The target is a DUF3227 domain-containing protein from Nitrososphaerota: MVEFFSMSDAEKKEIINNALEAGPTIPFPNFAKLFKTWLEILTTLTEEQRNGLFSGYINEISRSPQKLIEFNLDGILEIFLTLKEDEKEILVQTIKKIINELDAEEKRKLMLIIPDNAKKHLNF

The starting design is a 68-residue minibinder: MTVKEAKRALRSLKRAAKKVGDPLLAQYSQTLIEILDAPENVSGIVQKFVEEFILFTRKLRNKKRAAQ

Predicted structure:
């Protein structure tokens, strides 16, 4: 996972877009294990590494928000809630920072897609 | 890259991750192996994603050796 940070911006975009296309096609039990492990990896990174990864995903989602709708967003929230409390705090702080750095229009579009229950956990 | 070749590469990556004490990378690799073991789960998009993941891990290892 740390390999991602040594790549060019074009290579990062391609990986992120392929992951966003592949994710919804994976049966949820397998997806849940993969996604939970990915979130756990994110919590072990430095803040800079974690911010870079999350910013990459948020930027690609902001360009084409319908990619996010293809996921089981309620299921994704359930996976997140299975994390340890300190892990959840780390991720929430990162998510809030990145979303607040978006311009107003990008932020507004993203907020329309995020489930209300997830917004509660982010304290928006 | 074939599914057989991808699983072989992922098993090698899992062993390397355990050797260096990276249990989350080992678990991630194993989960990808399990996805590839169920043919109904393996689309072209999933295969491309797995192939890119394998290639990226190889690229980074090569860069580390070259930097030493």
């Amino acid at each position: 996972m740390v390999e991602f940070f040594s790549m060019s911006d074009a290579e990062k975009k391609e990986i992120i877009n392929n992951a966003l296309e592949a994710g919804p096609t994976i049966p949820f039990p397998n997806f849940a294990k993969l996604f939970k492990t990915w979130l756990e990896i994110l919590t072990t990174l430095t803040e800079e590494q974690r911010n870079g990864l999350f910013s990459g995903y948020i930027n690609e989602i902001s360009r084409s928000p319908q990619k996010l709708i293809e996921f089981n967003l309620d299921g994704i929230l359930e996976i997140f809630l299975t994390l340890k409390e300190d892990e959840k705090e780390i991720l929430v702080q990162t998510i809030k920072k990145i979303i607040n750095e978006l311009d107003a229009e990008e932020k507004r579009k993203l907020m329309l897609i995020i489930p209300d229950n997830a917004k509660k956990h982010l304290n928006f | 890259m074939t599914v057989k070749e991808a699983k072989r590469a992922l098993r090698s990556l899992k062993r390397a991750a355990k050797k260096v004490g990276d249990p989350l990378l080992a678990q991630y690799s194993q989960t990808l192996i399990e996805i590839l073991d169920a043919p109904e789960n393996v689309s072209g998009i999933v295969q491309k994603f797995v192939e890119e993941f394998i290639l990226f891990t190889r690229k980074l290892r090569n860069k580390k050796r070259a930097a030493q």

The binder lays its second and third helices against a mostly helical site. There the target offers nonpolar side chains, including Ile15, Ala19, Ala22, Leu34, Trp38 and Ile41, among polar ones such as Glu11, Glu14, Asn18, Lys33 and Thr37. Its N-terminal loop lies beside the binder's third helix.

All structures and binding outcomes here come from computed models of the complex, not from measurement. Each mutant carries one mutation and is compared with the template, the best design up to that point.

## Mutant 1: Phe49Asp

Is it true that Phe49Asp changes binding very little? No, predicted binding deteriorates sharply.

In the template, Phe49 on the binder's third helix rests against target Ala19 and Ala22. With aspartate there, the binder cannot be placed reliably. Alanines offer a carboxylate no partner, so the mutation probably trades good nonpolar packing for the cost of burying a charge. Phe49 stays.

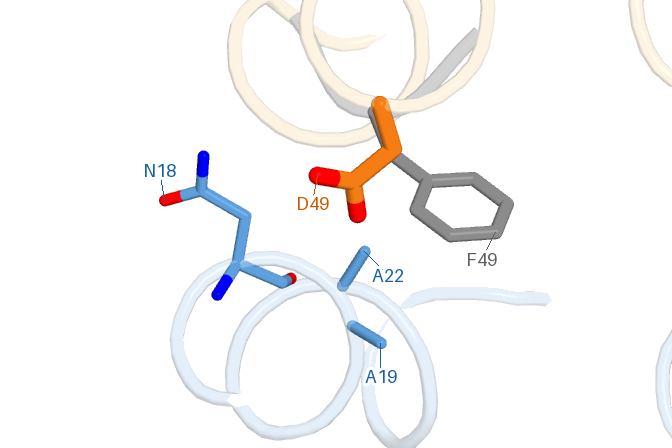
Phe49Asp laid onto the template's pose, with the old side chain in gray, the new one in orange and target Asn18, Ala19 and Ala22 in blue. Throughout, dashed lines are the polar contacts of just the one model drawn; the discussion ignores those that don't recur across predictions.

## Mutant 2: Lys59Arg

What's the likely effect of Lys59Arg? No real change is predicted.

Lys59, late in the binder's third helix, forms a salt bridge with target Glu11. Arginine keeps the charge but finds no lasting partner, which suggests that the bridge contributes little. The template keeps lysine.

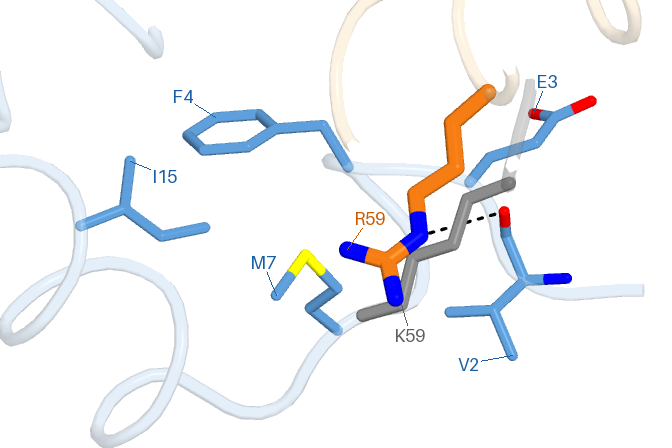
Lys59Arg near target Glu3, Phe4 and Met7, with the old binder laid onto the mutant's pose.

## Mutant 3: Phe56Trp

How should Phe56Trp fare against the template? Binding is expected to be comparable.

Phe56, on the binder's third helix, touches target Met7 and Ile15. The larger tryptophan keeps both and reaches target Phe4, while binder Leu60 leaves target Glu3. Either aromatic ring seems to suit this nonpolar patch, and Phe56 stays.

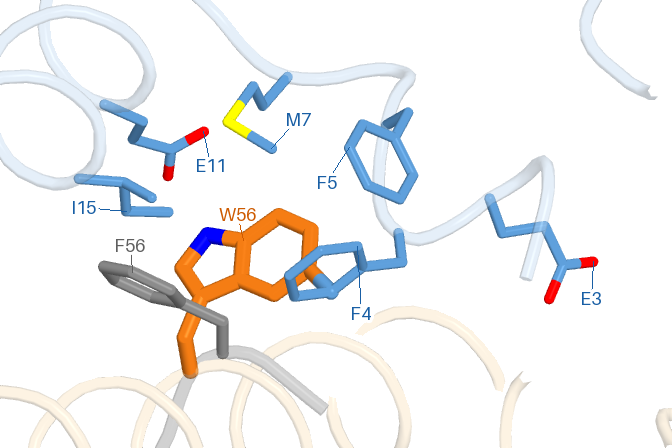
Phe56Trp with target Phe4, Met7 and Ile15.

## Mutant 4: Ile35His

Does Ile35His leave binding much as it is? No, modelled binding gets worse.

Ile35, on the binder's second helix, sits against target Ile26 and Asn30. The mutant has no dependable placement to inspect, but a flat, polar ring is plausibly a poor substitute for a branched hydrocarbon here. Ile35 is retained.

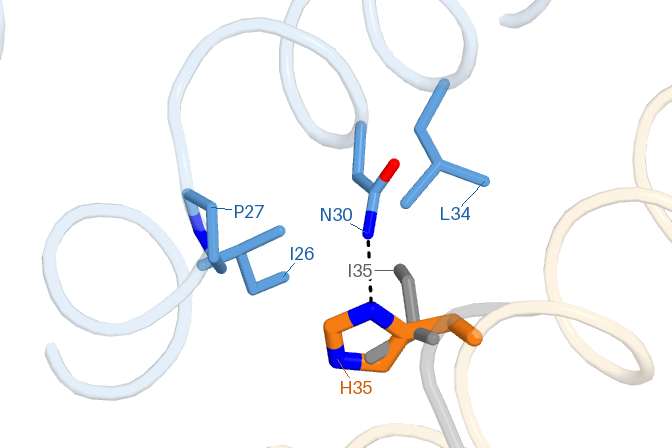
Ile35His with target Ile26, Pro27, Asn30 and Leu34.

## Mutant 5: Gln27His

What is Gln27His likely to do? The prediction is a loss in binding.

Gln27, on the binder's second helix, lies against target Thr37 and hydrogen-bonds to it. How the mutant docks is uncertain. Histidine can also form hydrogen bonds, but its rigid ring may miss the geometry that flexible glutamine reaches. Gln27 stays.

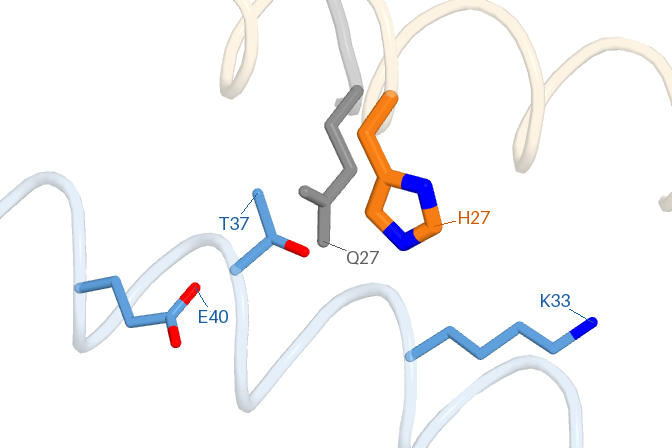
Gln27His with target Lys33, Thr37 and Glu40.

## Mutant 6: Phe56Asp

What outcome would you expect from Phe56Asp? Predicted binding is severely impaired.

The binder loses the ring that covers target Met7 and Ile15, and no trustworthy complex emerges. Since tryptophan is tolerated, the position appears to need nonpolar bulk, which a short, charged aspartate lacks. The mutation is dropped.

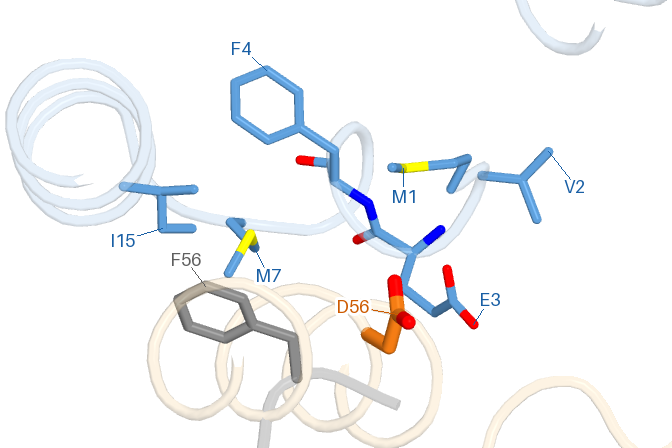
Phe56Asp laid onto the template's pose, near target Phe4, Met7 and Ile15.

## Mutant 7: Leu60Val

Is it true that Leu60Val makes little difference? Yes, computed binding is about the same.

Leu60, toward the end of the binder's third helix, touches target Glu3. The shorter valine does too, so the extra reach seems unnecessary in this pose. The template keeps leucine.

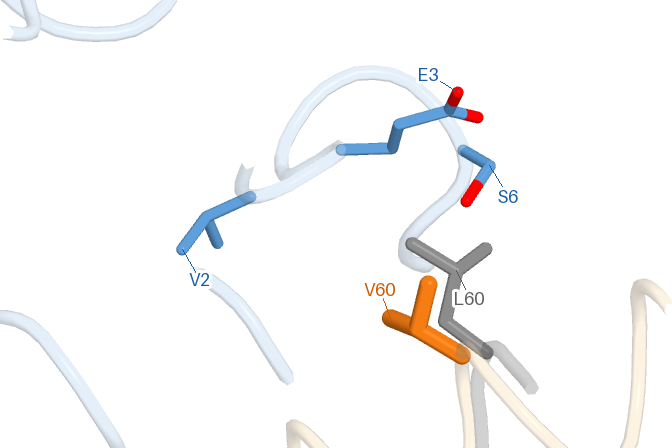
Leu60Val with target Val2, Glu3 and Ser6.

## Mutant 8: Glu52Asn

What's the likely effect of Glu52Asn? A large gain in binding is predicted.

Glu52, on the binder's third helix, hydrogen-bonds to target Asn18 but holds its negative charge near target Glu14. Neutral asparagine settles against target Ile15, which binder Phe56 leaves. Meanwhile, binder Ile45 and Phe49 gain backbone hydrogen bonds with target Asn18. Removing the repulsion probably lets the helix seat better. Asn52 enters the template.

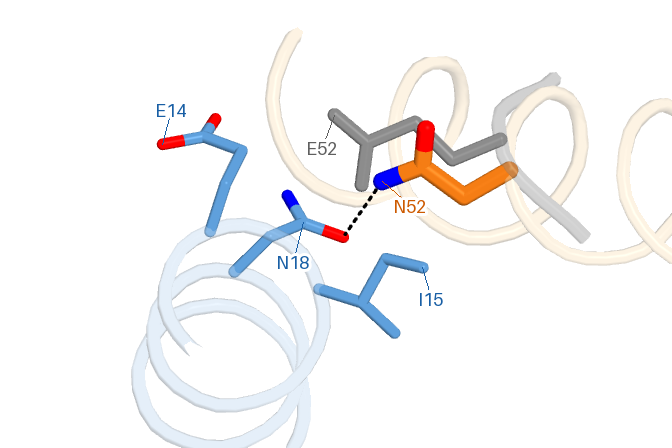
Glu52Asn with target Glu14, Ile15 and Asn18.

## Mutant 9: Lys59Thr

How should Lys59Thr compare with this template? Its predicted binding is similar.

Binder Lys59 now touches target Glu3 as well as pairing with target Glu11. Threonine keeps only the first contact, so the salt bridge again looks dispensable, perhaps because water competes for exposed charges. The template is unchanged.

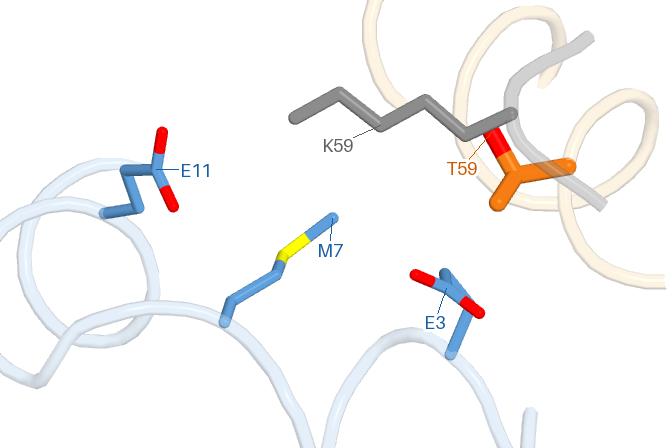
Lys59Thr with target Glu3, Met7 and Glu11.

## Mutant 10: Arg61Val

Is it true that Arg61Val changes binding very little? No, predicted binding improves.

Neither residue makes a lasting target contact from this spot on the binder's third helix. Elsewhere, binder Phe56 exchanges target Phe4 for target Ile15. The effect may be indirect, but the contacts do not explain it. Val61 joins Asn52 in the template.

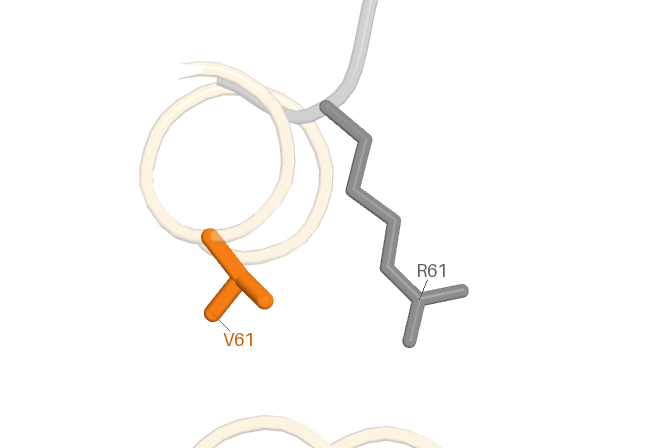
Arg61Val, with the old binder laid onto the mutant's pose and no target residue near enough to draw.

## Mutant 11: Leu24Ile

What is Leu24Ile likely to do? The prediction is a large loss in binding.

Leu24, on the binder's second helix, meets target Thr37, Glu40 and Ile41, and so does isoleucine. Binder Gln27 loses its packing against target Thr37, while binder Thr31 picks up target Asn30. Branching closer to the backbone may disturb the helix's fit, though these small shifts hardly account for so large an effect. Leu24 stays.

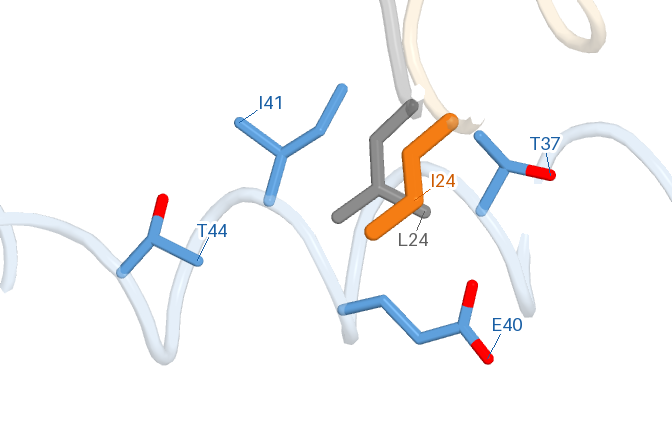
Leu24Ile with target Thr37, Glu40, Ile41 and Thr44.

## Mutant 12: Gln47Met

What outcome would you expect from Gln47Met? Modelled binding is on a par with the template's.

Neither glutamine nor methionine steadily engages the target from this position on the binder's third helix, so the added nonpolar surface presumably has nothing to cover. Gln47 remains.

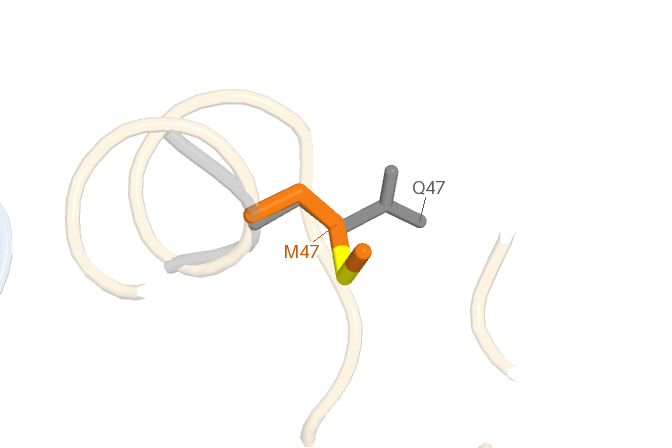
Gln47Met, with no target residue near enough to draw.

## Mutant 13: Asn41Trp

Does Asn41Trp leave binding much as it is? No, computed binding deteriorates badly.

Asn41, in the loop between the binder's second and third helices, touches target Pro27. Tryptophan does the same, so the contacts leave the loss unexplained. Asparagine readily adopts backbone angles found in turns, and a bulky replacement might strain the loop. Asn41 stays.

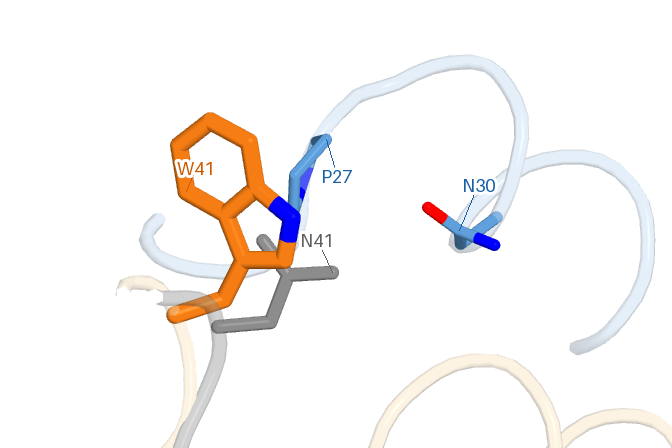
Asn41Trp with target Pro27 and Asn30.

## Mutant 14: Leu24Lys

What's the likely effect of Leu24Lys? Binding is predicted to weaken.

Lysine keeps leucine's contacts with target Thr37, Glu40 and Ile41, and even adds a salt bridge to that glutamate. Yet binder Gln27 again loses its packing against target Thr37. Together with the isoleucine mutant, this suggests that leucine's particular shape matters more than an added charge pair. Leu24 is retained.

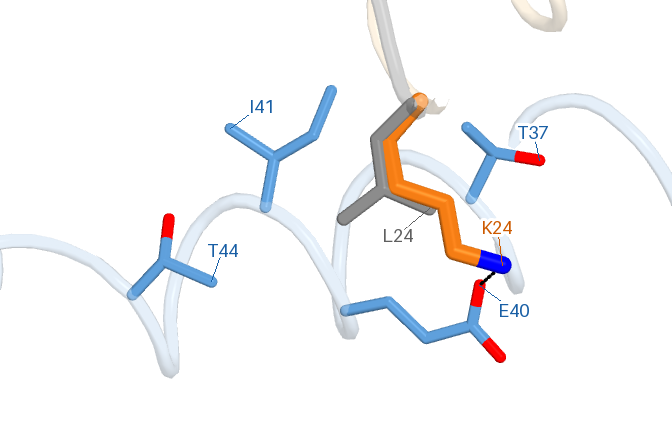
Leu24Lys with target Thr37, Glu40, Ile41 and Thr44.

## Mutant 15: Lys59Thr

How should Lys59Thr fare against the template? Binding is expected to improve.

Binder Lys59 here touches only target Glu3 and has no salt bridge. Threonine nestles against target Glu3, Phe4 and Phe5 and hydrogen-bonds to the backbone of that Phe4. Binder Leu25 gains target Ile41, and binder Phe49 gains target Ile26 and Leu34. In exchange, binder Leu24 leaves target Thr37, and binder Phe56 leaves target Met7 and Ile15.

The same mutation is neutral in mutant 9, and the two templates differ only by Arg61Val. Threonine's short, hydroxyl-bearing side chain therefore seems to help only in a background that lets it meet the target's loop. Thr59 is carried forward.

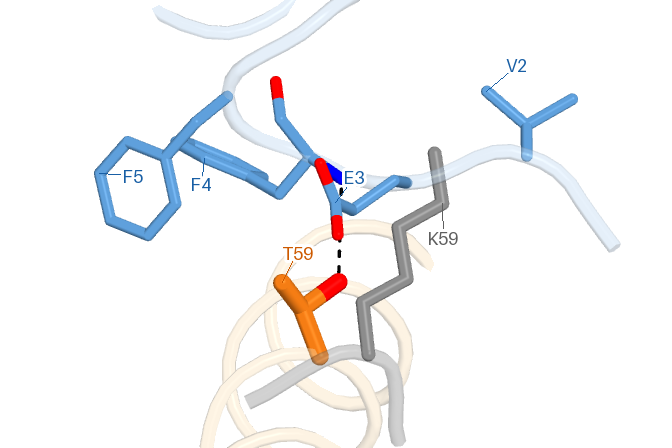
Lys59Thr near target Glu3, Phe4 and Phe5, with the old binder laid onto the mutant's pose.

## Mutant 16: Lys63Glu

Is it true that Lys63Glu makes little difference? Yes, predicted binding is about the same.

Lys63, on the binder's third helix, only grazes target Thr46 and Gln49. Glutamate hydrogen-bonds to that glutamine, and binder Phe53 reaches target Trp38. A hydrogen bond at the rim may do little more than replace one to water. The template keeps lysine.

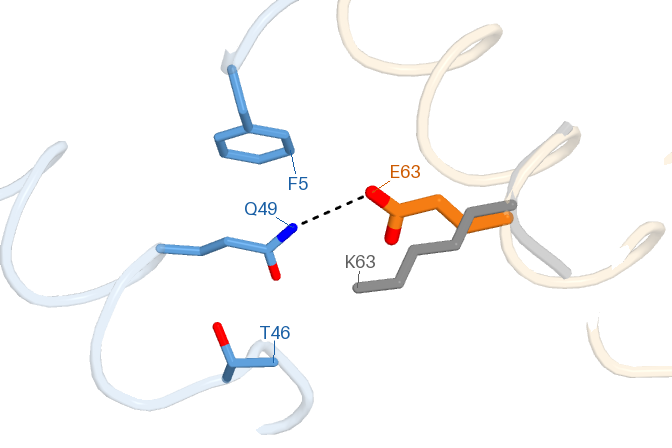
Lys63Glu with target Phe5, Thr46 and Gln49.

## What the target wants

The best design carries Glu52Asn, Lys59Thr and Arg61Val, and is predicted to bind far better than the start: MTVKEAKRALRSLKRAAKKVGDPLLAQYSQTLIEILDAPENVSGIVQKFVENFILFTRTLVNKKRAAQ

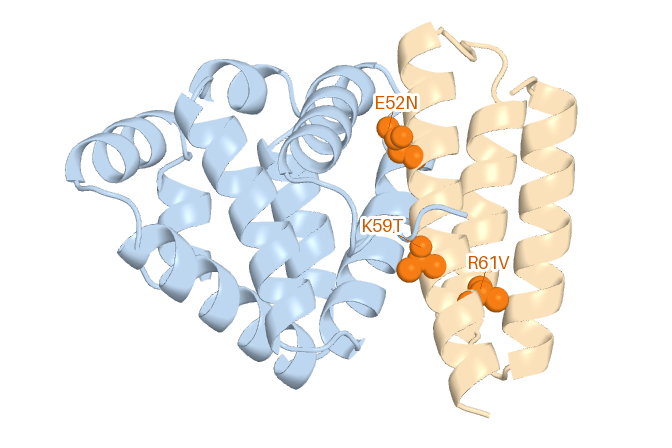
The final complex, with the target in pale blue, the binder in pale orange and the side chains from Glu52Asn, Lys59Thr and Arg61Val as orange spheres.

The predictions favor a nonpolar core spread over two binder helices. On the second helix, they prefer leucine at 24 against target Glu40 and Ile41, isoleucine at 35 against target Ile26, and glutamine at 27 to hydrogen-bond with target Thr37. Binder Tyr28, Thr31 and Leu32 cover target Leu34, and binder Glu34 pairs with target Lys33, though no mutant tests these positions.

On the third helix, they favor phenylalanine at 49 over target Ala19 and Ala22, and an aromatic ring at 56, which ends up against target Phe4, Phe5, Trp38 and Ile41. Neutral polar side chains complete the fit: asparagine at 52, which hydrogen-bonds to target Asn18 in the final model, and, given valine at 61, threonine at 59 against the target's N-terminal loop. Binder positions 47, 60 and 63 tolerate the one substitution tried at each.

The predictions argue against giving the binder aspartate at 49 or 56, a negative charge near target Glu14, histidine at 27 or 35, tryptophan at loop position 41, or lysine or even isoleucine in place of Leu24.